The target was an EthD domain-containing protein.

Target sequence: MYKLVILFEQPLDEQEFQVNWQKFMGLAEKLPRLRREIVSRVEQVVHAPDGRQYTRIHELIFDSRDALETALQSKAGLAAGQFLQAFTLGRMVLLTAEHMEAGEKDFRK

Starting minibinder sequence: NEWEEHFKNGGPIIKETIREAIKANGRDEKDRKELKKKVEEALEADDKIDFDKVRELVKEYAGVDLDDPIQLWVFMAVLLA

Predicted complex (target, then binder):
Amino acid sequence: MYKLVILFEQPLDEQEFQVNWQKFMGLAEKLPRLRREIVSRVEQVVHAPDGRQYTRIHELIFDSRDALETALQSKAGLAAGQFLQAFTLGRMVLLTAEHMEAGEKDFRK
Amino acid sequence: NEWEEHFKNGGPIIKETIREAIKANGRDEKDRKELKKKVEEALEADDKIDFDKVRELVKEYAGVDLDDPIQLWVFMAVLLA
């Protein structure tokens, strides 16, 4: 599986961020071929070498790189991207990654 | 440079090498406005986006060839915002 990950920086206005982020989530959920959406609220940055602060981790998981690229190349993908840039002004980390996970049954016990 | 000012707030998400190439190609605010207009027209004309056409428009009006679909999407997000 393959994912787009957005690490949102600590906003200047928390209430404005929350409103816009909820709109972004609605746009992202319209992406074709989206398999999972994982959202994590950052409680503490334990260490970052540049001292940056973050508020939210947003993961959009697809079956493959091709599935992610197809989703971004859609009207929904451009709308989500346009809004993401508009409300964050680029104050985020944006990355792609291979997604691999194991269930509890796969652990040695 | 008007392209440089346009990308100031979006600069971190567009690779520095792309921004430097646009600057080196002497593109101006007229080129950026025309690119945005042409891309918006292409998006309205078809429910399915032809990214090869968009890539060619970027090459024509910004002077860069964005062959990575994710980098093209990032560029488009900044351009249209």
């Amino acid at each position: 599986m393959y994912k787009l990950v957005i690490l949102f920086e600590q906003p200047l206005d928390e209430q404005e961020f929350q409103v816009n982020w909820q709109k972004f989530m609605g746009l992202a959920e319209k992406l074709p071929r989206l398999r999972r959406e994982i959202v994590s609220r950052v409680e503490q940055v334990v260490h970052a070498p540049d001292g940056r602060q973050y508020t939210r981790i947003h993961e959009l998981i697809f079956d493959s790189r091709d599935a992610l690229e197809t989703a971004l190349q859609s009207k929904a993908g451009l709308a989500a991207g346009q809004f993401l840039q508009a409300f964050t002004l680029g104050r985020m980390v944006l990355l792609t990654a291979e997604h691999m996970e194991a269930g509890e049954k796969d652990f040695r016990k | 440079n008007e392209w440089e000012e346009h990308f100031k707030n979006g600069g971190p998400i567009i690779k520095e090498t792309i921004r430097e190439a646009i600057k080196a190609n002497g593109r101006d605010e007229k080129d950026r406005k025309e690119l945005k207009k042409k891309v918006e027209e292409a998006l309205e004309a078809d429910d399915k986006i032809d990214f090869d056409k968009v890539r060619e428009l970027v090459k024509e009006y910004a002077g860069v060839d964005l062959d990575d679909p994710i980098q093209l999407w990032v560029f488009m997000a900044v351009l249209l915002a």

All structures and binding effects described here were computed, and none was measured.

The first design changed the binder's aspartate 47 to tryptophan, and computed binding went down. Asp47, in a loop, had formed a salt bridge with the target's Lys75, whereas the indole only grazed that lysine. Giving up a charge pair for a ring with little to rest against probably explained the loss, although contacts also shifted elsewhere. The starting sequence remained the baseline.

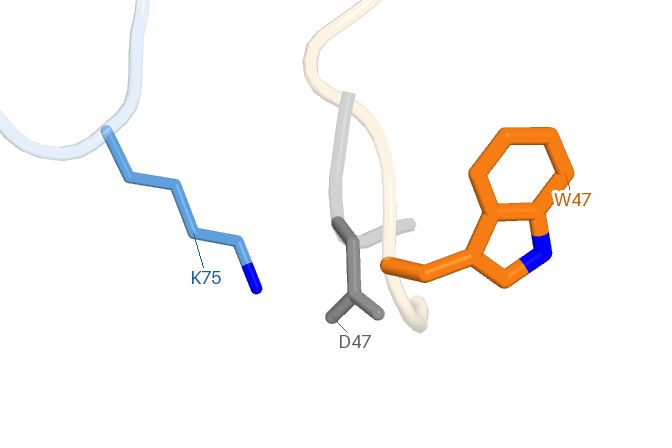
Aspartate 47 to tryptophan beside the target's Lys75, with the old side chain in gray, the new one in orange and target residues in blue. The close-ups each come from a single predicted structure, whose polar contacts are dashed; some don't hold up in repeat predictions, and the text doesn't count them.

Changing leucine 43 to alanine together with lysine 48 to leucine gave a large predicted gain. In binder helix 3, Leu43 had touched the target's Leu78 and hydrogen-bonded through its backbone to Lys75; alanine hardly reached either. In the following loop, Lys48 had lacked a steady partner, while leucine lay against target Ser74. The neighbouring binder residue, Ile49, traded contact with target Ser74 and Lys75 for Gln73, forming a hydrogen bond between the backbones. The loop may have settled into a better position, but neither edit could be credited alone. Both entered the baseline.

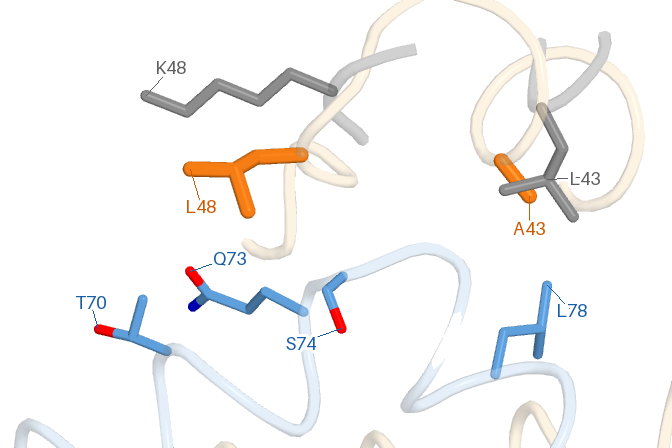
Leucine 43 to alanine and lysine 48 to leucine, with target residues Thr70, Gln73, Ser74 and Leu78.

Predicted affinity rose with valine 74 to leucine, in binder helix 5. Valine had only brushed the target's Gln85 and Leu94. Leucine rested against Leu94, on a target strand, and the binder's Trp73 also picked up contact there. The longer side chain probably bridged a gap to this nonpolar surface. The edit was carried forward.

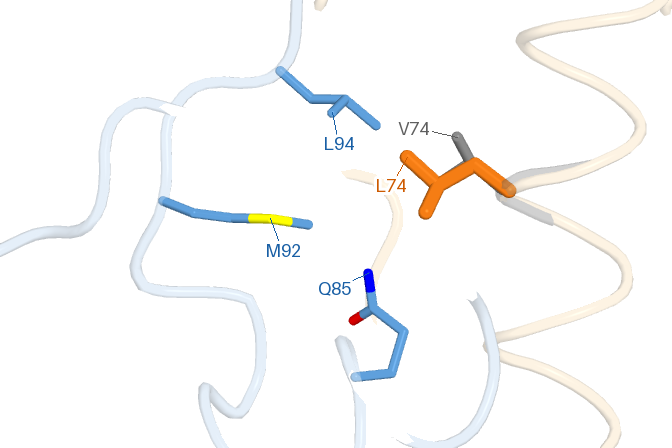
Valine 74 to leucine, shown with the target's Gln85, Met92 and Leu94.

The next design paired glutamate 44 to aspartate with isoleucine 70 to valine, and computed binding stayed about level. Shortening residue 44, in binder helix 3, removed only a marginal contact with target Lys75. In helix 5, Val70 kept the target's Leu72 and Thr96 but no longer reached Leu68. Other contacts came and went, including a lost salt bridge between binder Asp68 and target Arg65, with no clear net effect. Neither edit was kept.

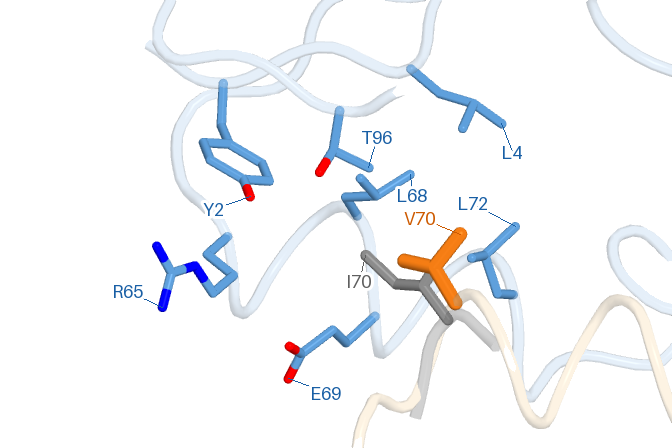
Isoleucine 70 to valine among target residues including Arg65, Leu68, Leu72 and Thr96.

Leucine 74 to phenylalanine left predicted affinity essentially unchanged. The ring preserved the contact with target Leu94 and extended to Met92 beside it. Apparently there was room for an aromatic group, but little more to earn once Leu94 had been reached. The baseline retained Leu74.

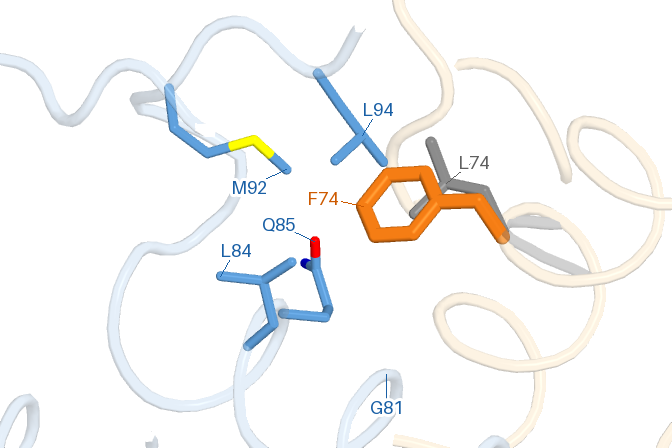
Leucine 74 to phenylalanine, with the target's Gly81, Leu84, Gln85, Met92 and Leu94.

With leucine 48 to glutamate, there was neither a predicted gain nor a loss. Leucine had lain against the target's Gln73 and Ser74, whereas glutamate only skimmed Gln73. Those leucine contacts therefore seemed dispensable. The earlier large gain may have owed more to removing the binder's Lys48 or trimming its Leu43, though no design separated these possibilities. Leu48 stayed.

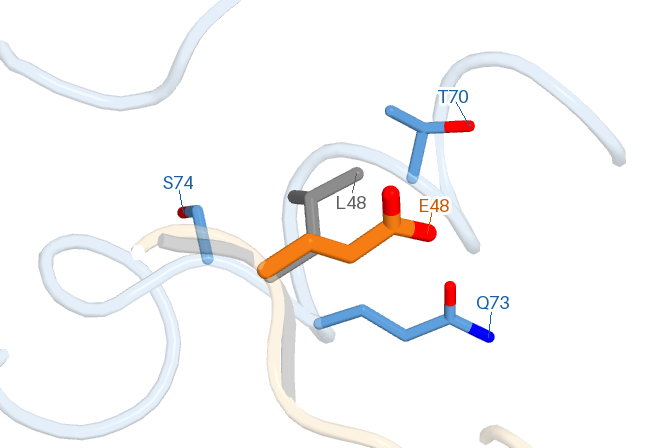
Leucine 48 to glutamate near Thr70, Gln73 and Ser74 of the target.

Computed binding held steady on changing leucine 74 to methionine. Like phenylalanine, the flexible thioether side chain met target Met92 as well as Leu94. Since leucine, phenylalanine and methionine performed alike, this binder position appeared to need a hydrophobic group longer than valine, with its exact shape mattering little. The edit was not carried forward.

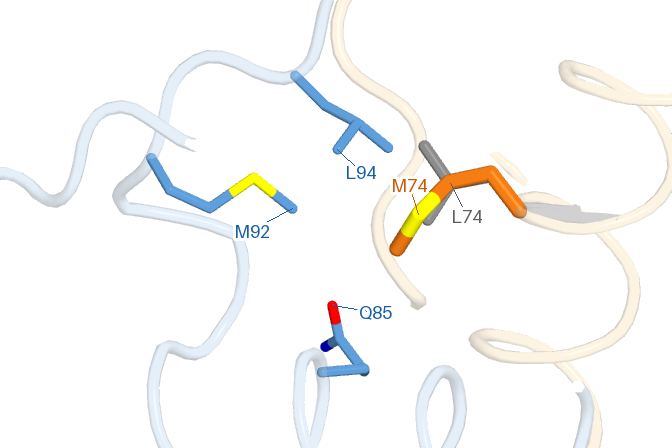
Leucine 74 to methionine alongside target residues Gln85, Met92 and Leu94.

Isoleucine 70 to valine, this time alone, made no appreciable difference to predicted affinity. The smaller residue again lost the target's Leu68 while keeping Leu72 and Thr96. Binder Leu74 gained contact with target Met92, while binder Trp73 and Leu80 each gave up some packing. The methyl group that distinguishes isoleucine from valine seemed to contribute little overall. The baseline kept Ile70.

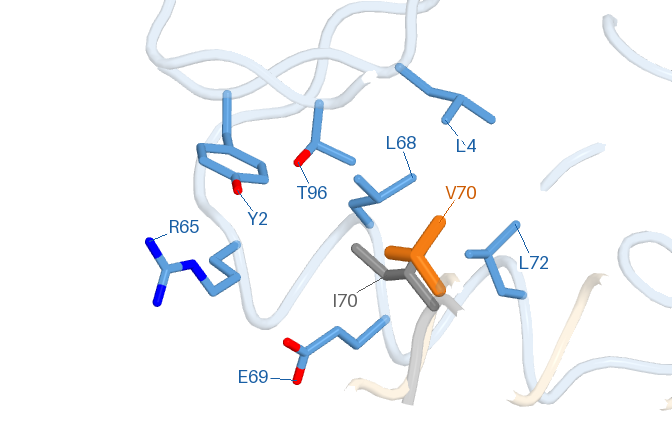
Isoleucine 70 to valine, with surrounding target residues including Leu4, Leu68, Leu72 and Thr96.

The modelled interface deteriorated with alanine 77 to tyrosine. In binder helix 5, Ala77 had sat against the target's Gly81, where the absence of a side chain lets another helix come close. Tyrosine reached target Gln82 and Gln85 as well, but its neighbours lost ground: binder Trp73 parted from target Leu94, binder Val78 from target Gln85, and the backbone of binder Leu80 lost its hydrogen bond to target Gln82. The bulky ring probably disturbed the close fit of the helices. Ala77 was retained.

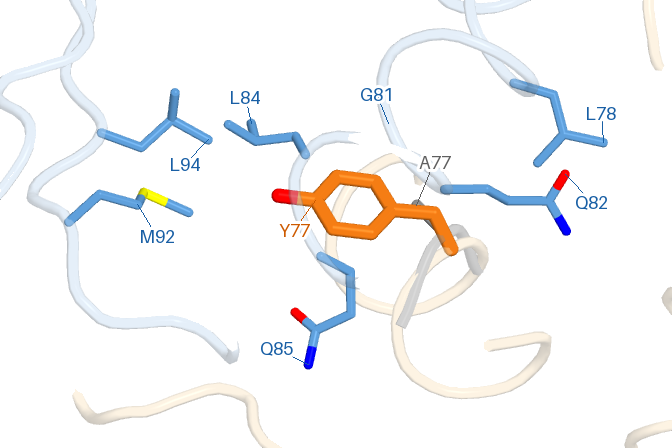
Alanine 77 to tyrosine, facing target residues including Gly81, Gln82, Gln85 and Leu94.

Changing isoleucine 70 to leucine left computed binding about where it was. Both isomers touched the target's Leu68, Leu72 and Thr96, although binder Trp73 lost contact with target Leu4 in this design. This largely nonpolar patch seemed indifferent to where the side chain branched, and the baseline did not change.

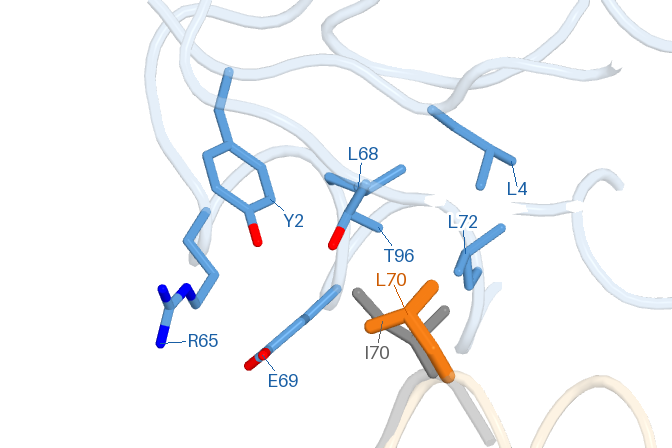
Isoleucine 70 to leucine, drawn with the target's Leu4, Leu68, Leu72, Thr96 and nearby residues.

Valine 78 to alanine produced a predicted gain. Either side chain, in binder helix 5, lay against the target's Gln85. With alanine, however, the backbones of binder Ile13 and Leu74 formed hydrogen bonds to that glutamine, and binder Ala81 gained contact with target Ala86, while binder Trp73 lost touch with target Leu94. Removing the branched side chain plausibly gave the glutamine's amide room to reach the binder backbone. Ala78 joined the baseline.

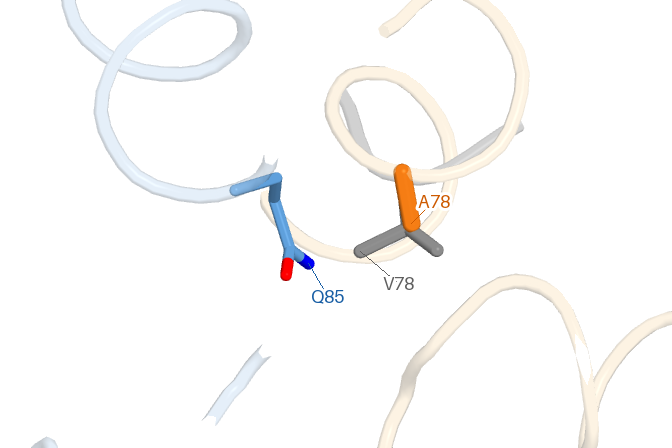
Valine 78 to alanine next to the target's Gln85.

Predicted affinity was much the same after changing tryptophan 73 to histidine. The indole in binder helix 5 had contacted the target's Leu4, Leu72 and Gly81 and hydrogen-bonded to the backbone of Gly77. Histidine lay against target Leu72 and Gly77 and bonded to the Leu72 backbone instead. Both rings carry an NH donor, and keeping a bond to the target backbone may have offset the smaller surface. Trp73 remained in the baseline.

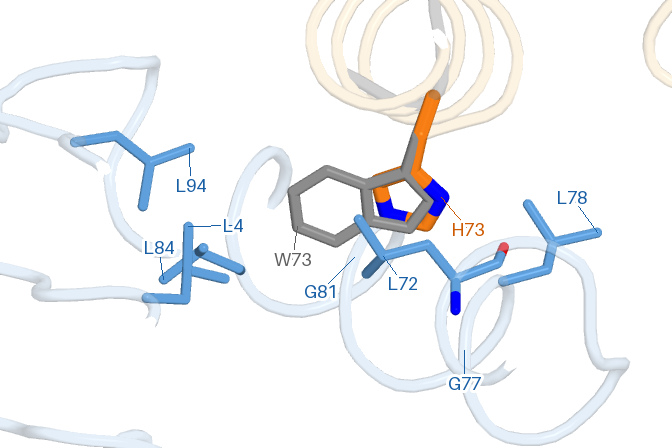
Tryptophan 73 to histidine among target residues including Leu4, Leu72, Gly77 and Gly81.

Aspartate 46 to glutamate had no clear effect on computed binding. This binder loop residue made only glancing contact with the target's Lys75 before and after the edit. The extra methylene preserved the charge without creating a salt bridge, consistent with a peripheral position. Asp46 was kept.

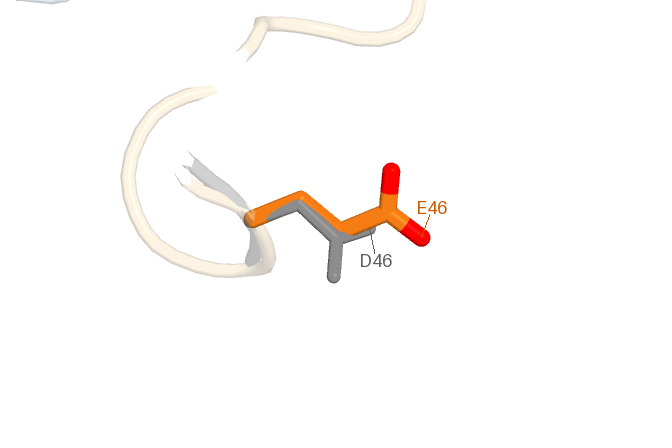
Aspartate 46 to glutamate, with no target residue near enough to be drawn.

With alanine 78 to leucine, predicted affinity fell sharply. Leucine still touched the target's Gln85, and the contact that disappeared was between binder Ala81 and target Ala86, which hardly explained a fall of this size. Crowding against Gln85 was a reasonable inference from the series, since alanine outperformed both valine and leucine. The baseline kept Ala78.

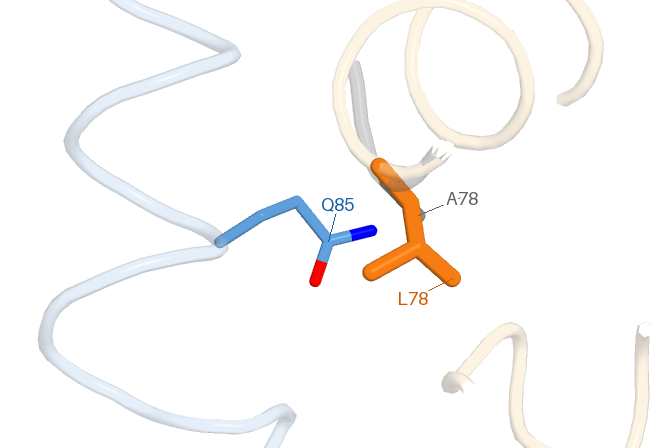
Alanine 78 to leucine, shown with Gln85 of the target.

The modelled interface neither improved nor deteriorated with isoleucine 70 to tyrosine. The ring kept the target's Leu68, Leu72 and Thr96 and added contact and a hydrogen bond with Glu69. Binder Trp73 regained target Leu94, but the salt bridge from binder Asp68 to target Arg65 was lost. These changes may have cancelled out, and Ile70 stayed.

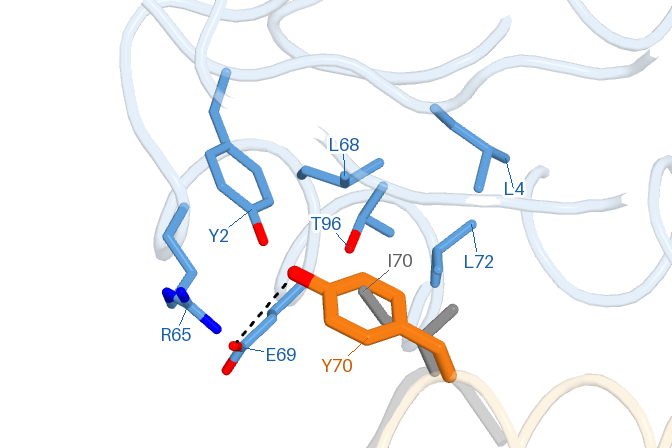
Isoleucine 70 to tyrosine, with target residues including Arg65, Leu68, Glu69, Leu72 and Thr96.

Alanine 81 to phenylalanine left computed binding roughly even. At the binder's C-terminus, alanine had touched the target's Gln82, Gln85 and Ala86, and the ring extended this to Leu89. The backbone of binder Leu80 lost its hydrogen bond to target Gln82, while that of binder Ala45 gained one to target Lys75. The chain end seemed to accommodate bulk without profiting from it, and the edit was not retained.

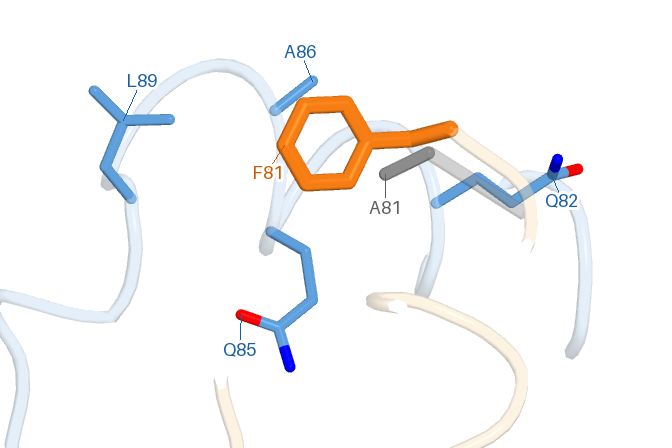
Alanine 81 to phenylalanine beside the target's Gln82, Gln85, Ala86 and Leu89.

The best design overall combined leucine 43 to alanine, lysine 48 to leucine, valine 74 to leucine and valine 78 to alanine. It showed a large predicted gain over the start, and its interface was modelled with confidence.

Final sequence: NEWEEHFKNGGPIIKETIREAIKANGRDEKDRKELKKKVEEAAEADDLIDFDKVRELVKEYAGVDLDDPIQLWLFMAALLA

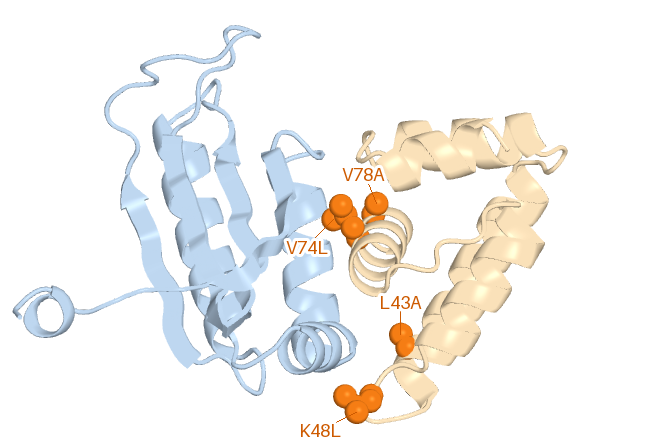
The whole final complex, with the target in pale blue, the binder in pale orange and side chains that differ from the start as orange spheres.

Against this target, the predictions favored a binder whose helix 5 lay close to the target helix bearing Gly81 and Gln85. That called for alanine at binder positions 77 and 78, with the binder backbone accessible to the target's Gln82 and Gln85. Binder position 74 did best with a hydrophobic side chain long enough to reach target Leu94, whether leucine, methionine or phenylalanine. Position 73 accepted tryptophan or histidine, each bonding to the target backbone, and position 70 covered target Leu72 and Thr96 with isoleucine, valine, leucine or tyrosine.

Outside that helix, the predictions favored binder Ala43 combined with leucine or glutamate at position 48, and in the best design binder Ile49 paired its backbone with target Gln73. They disfavored replacing binder Asp47 with tryptophan, placing tyrosine at position 77 and, most strongly, placing leucine at position 78. Extra contacts from larger side chains at binder positions 70, 74 and 81 were tolerated but brought no further predicted gain.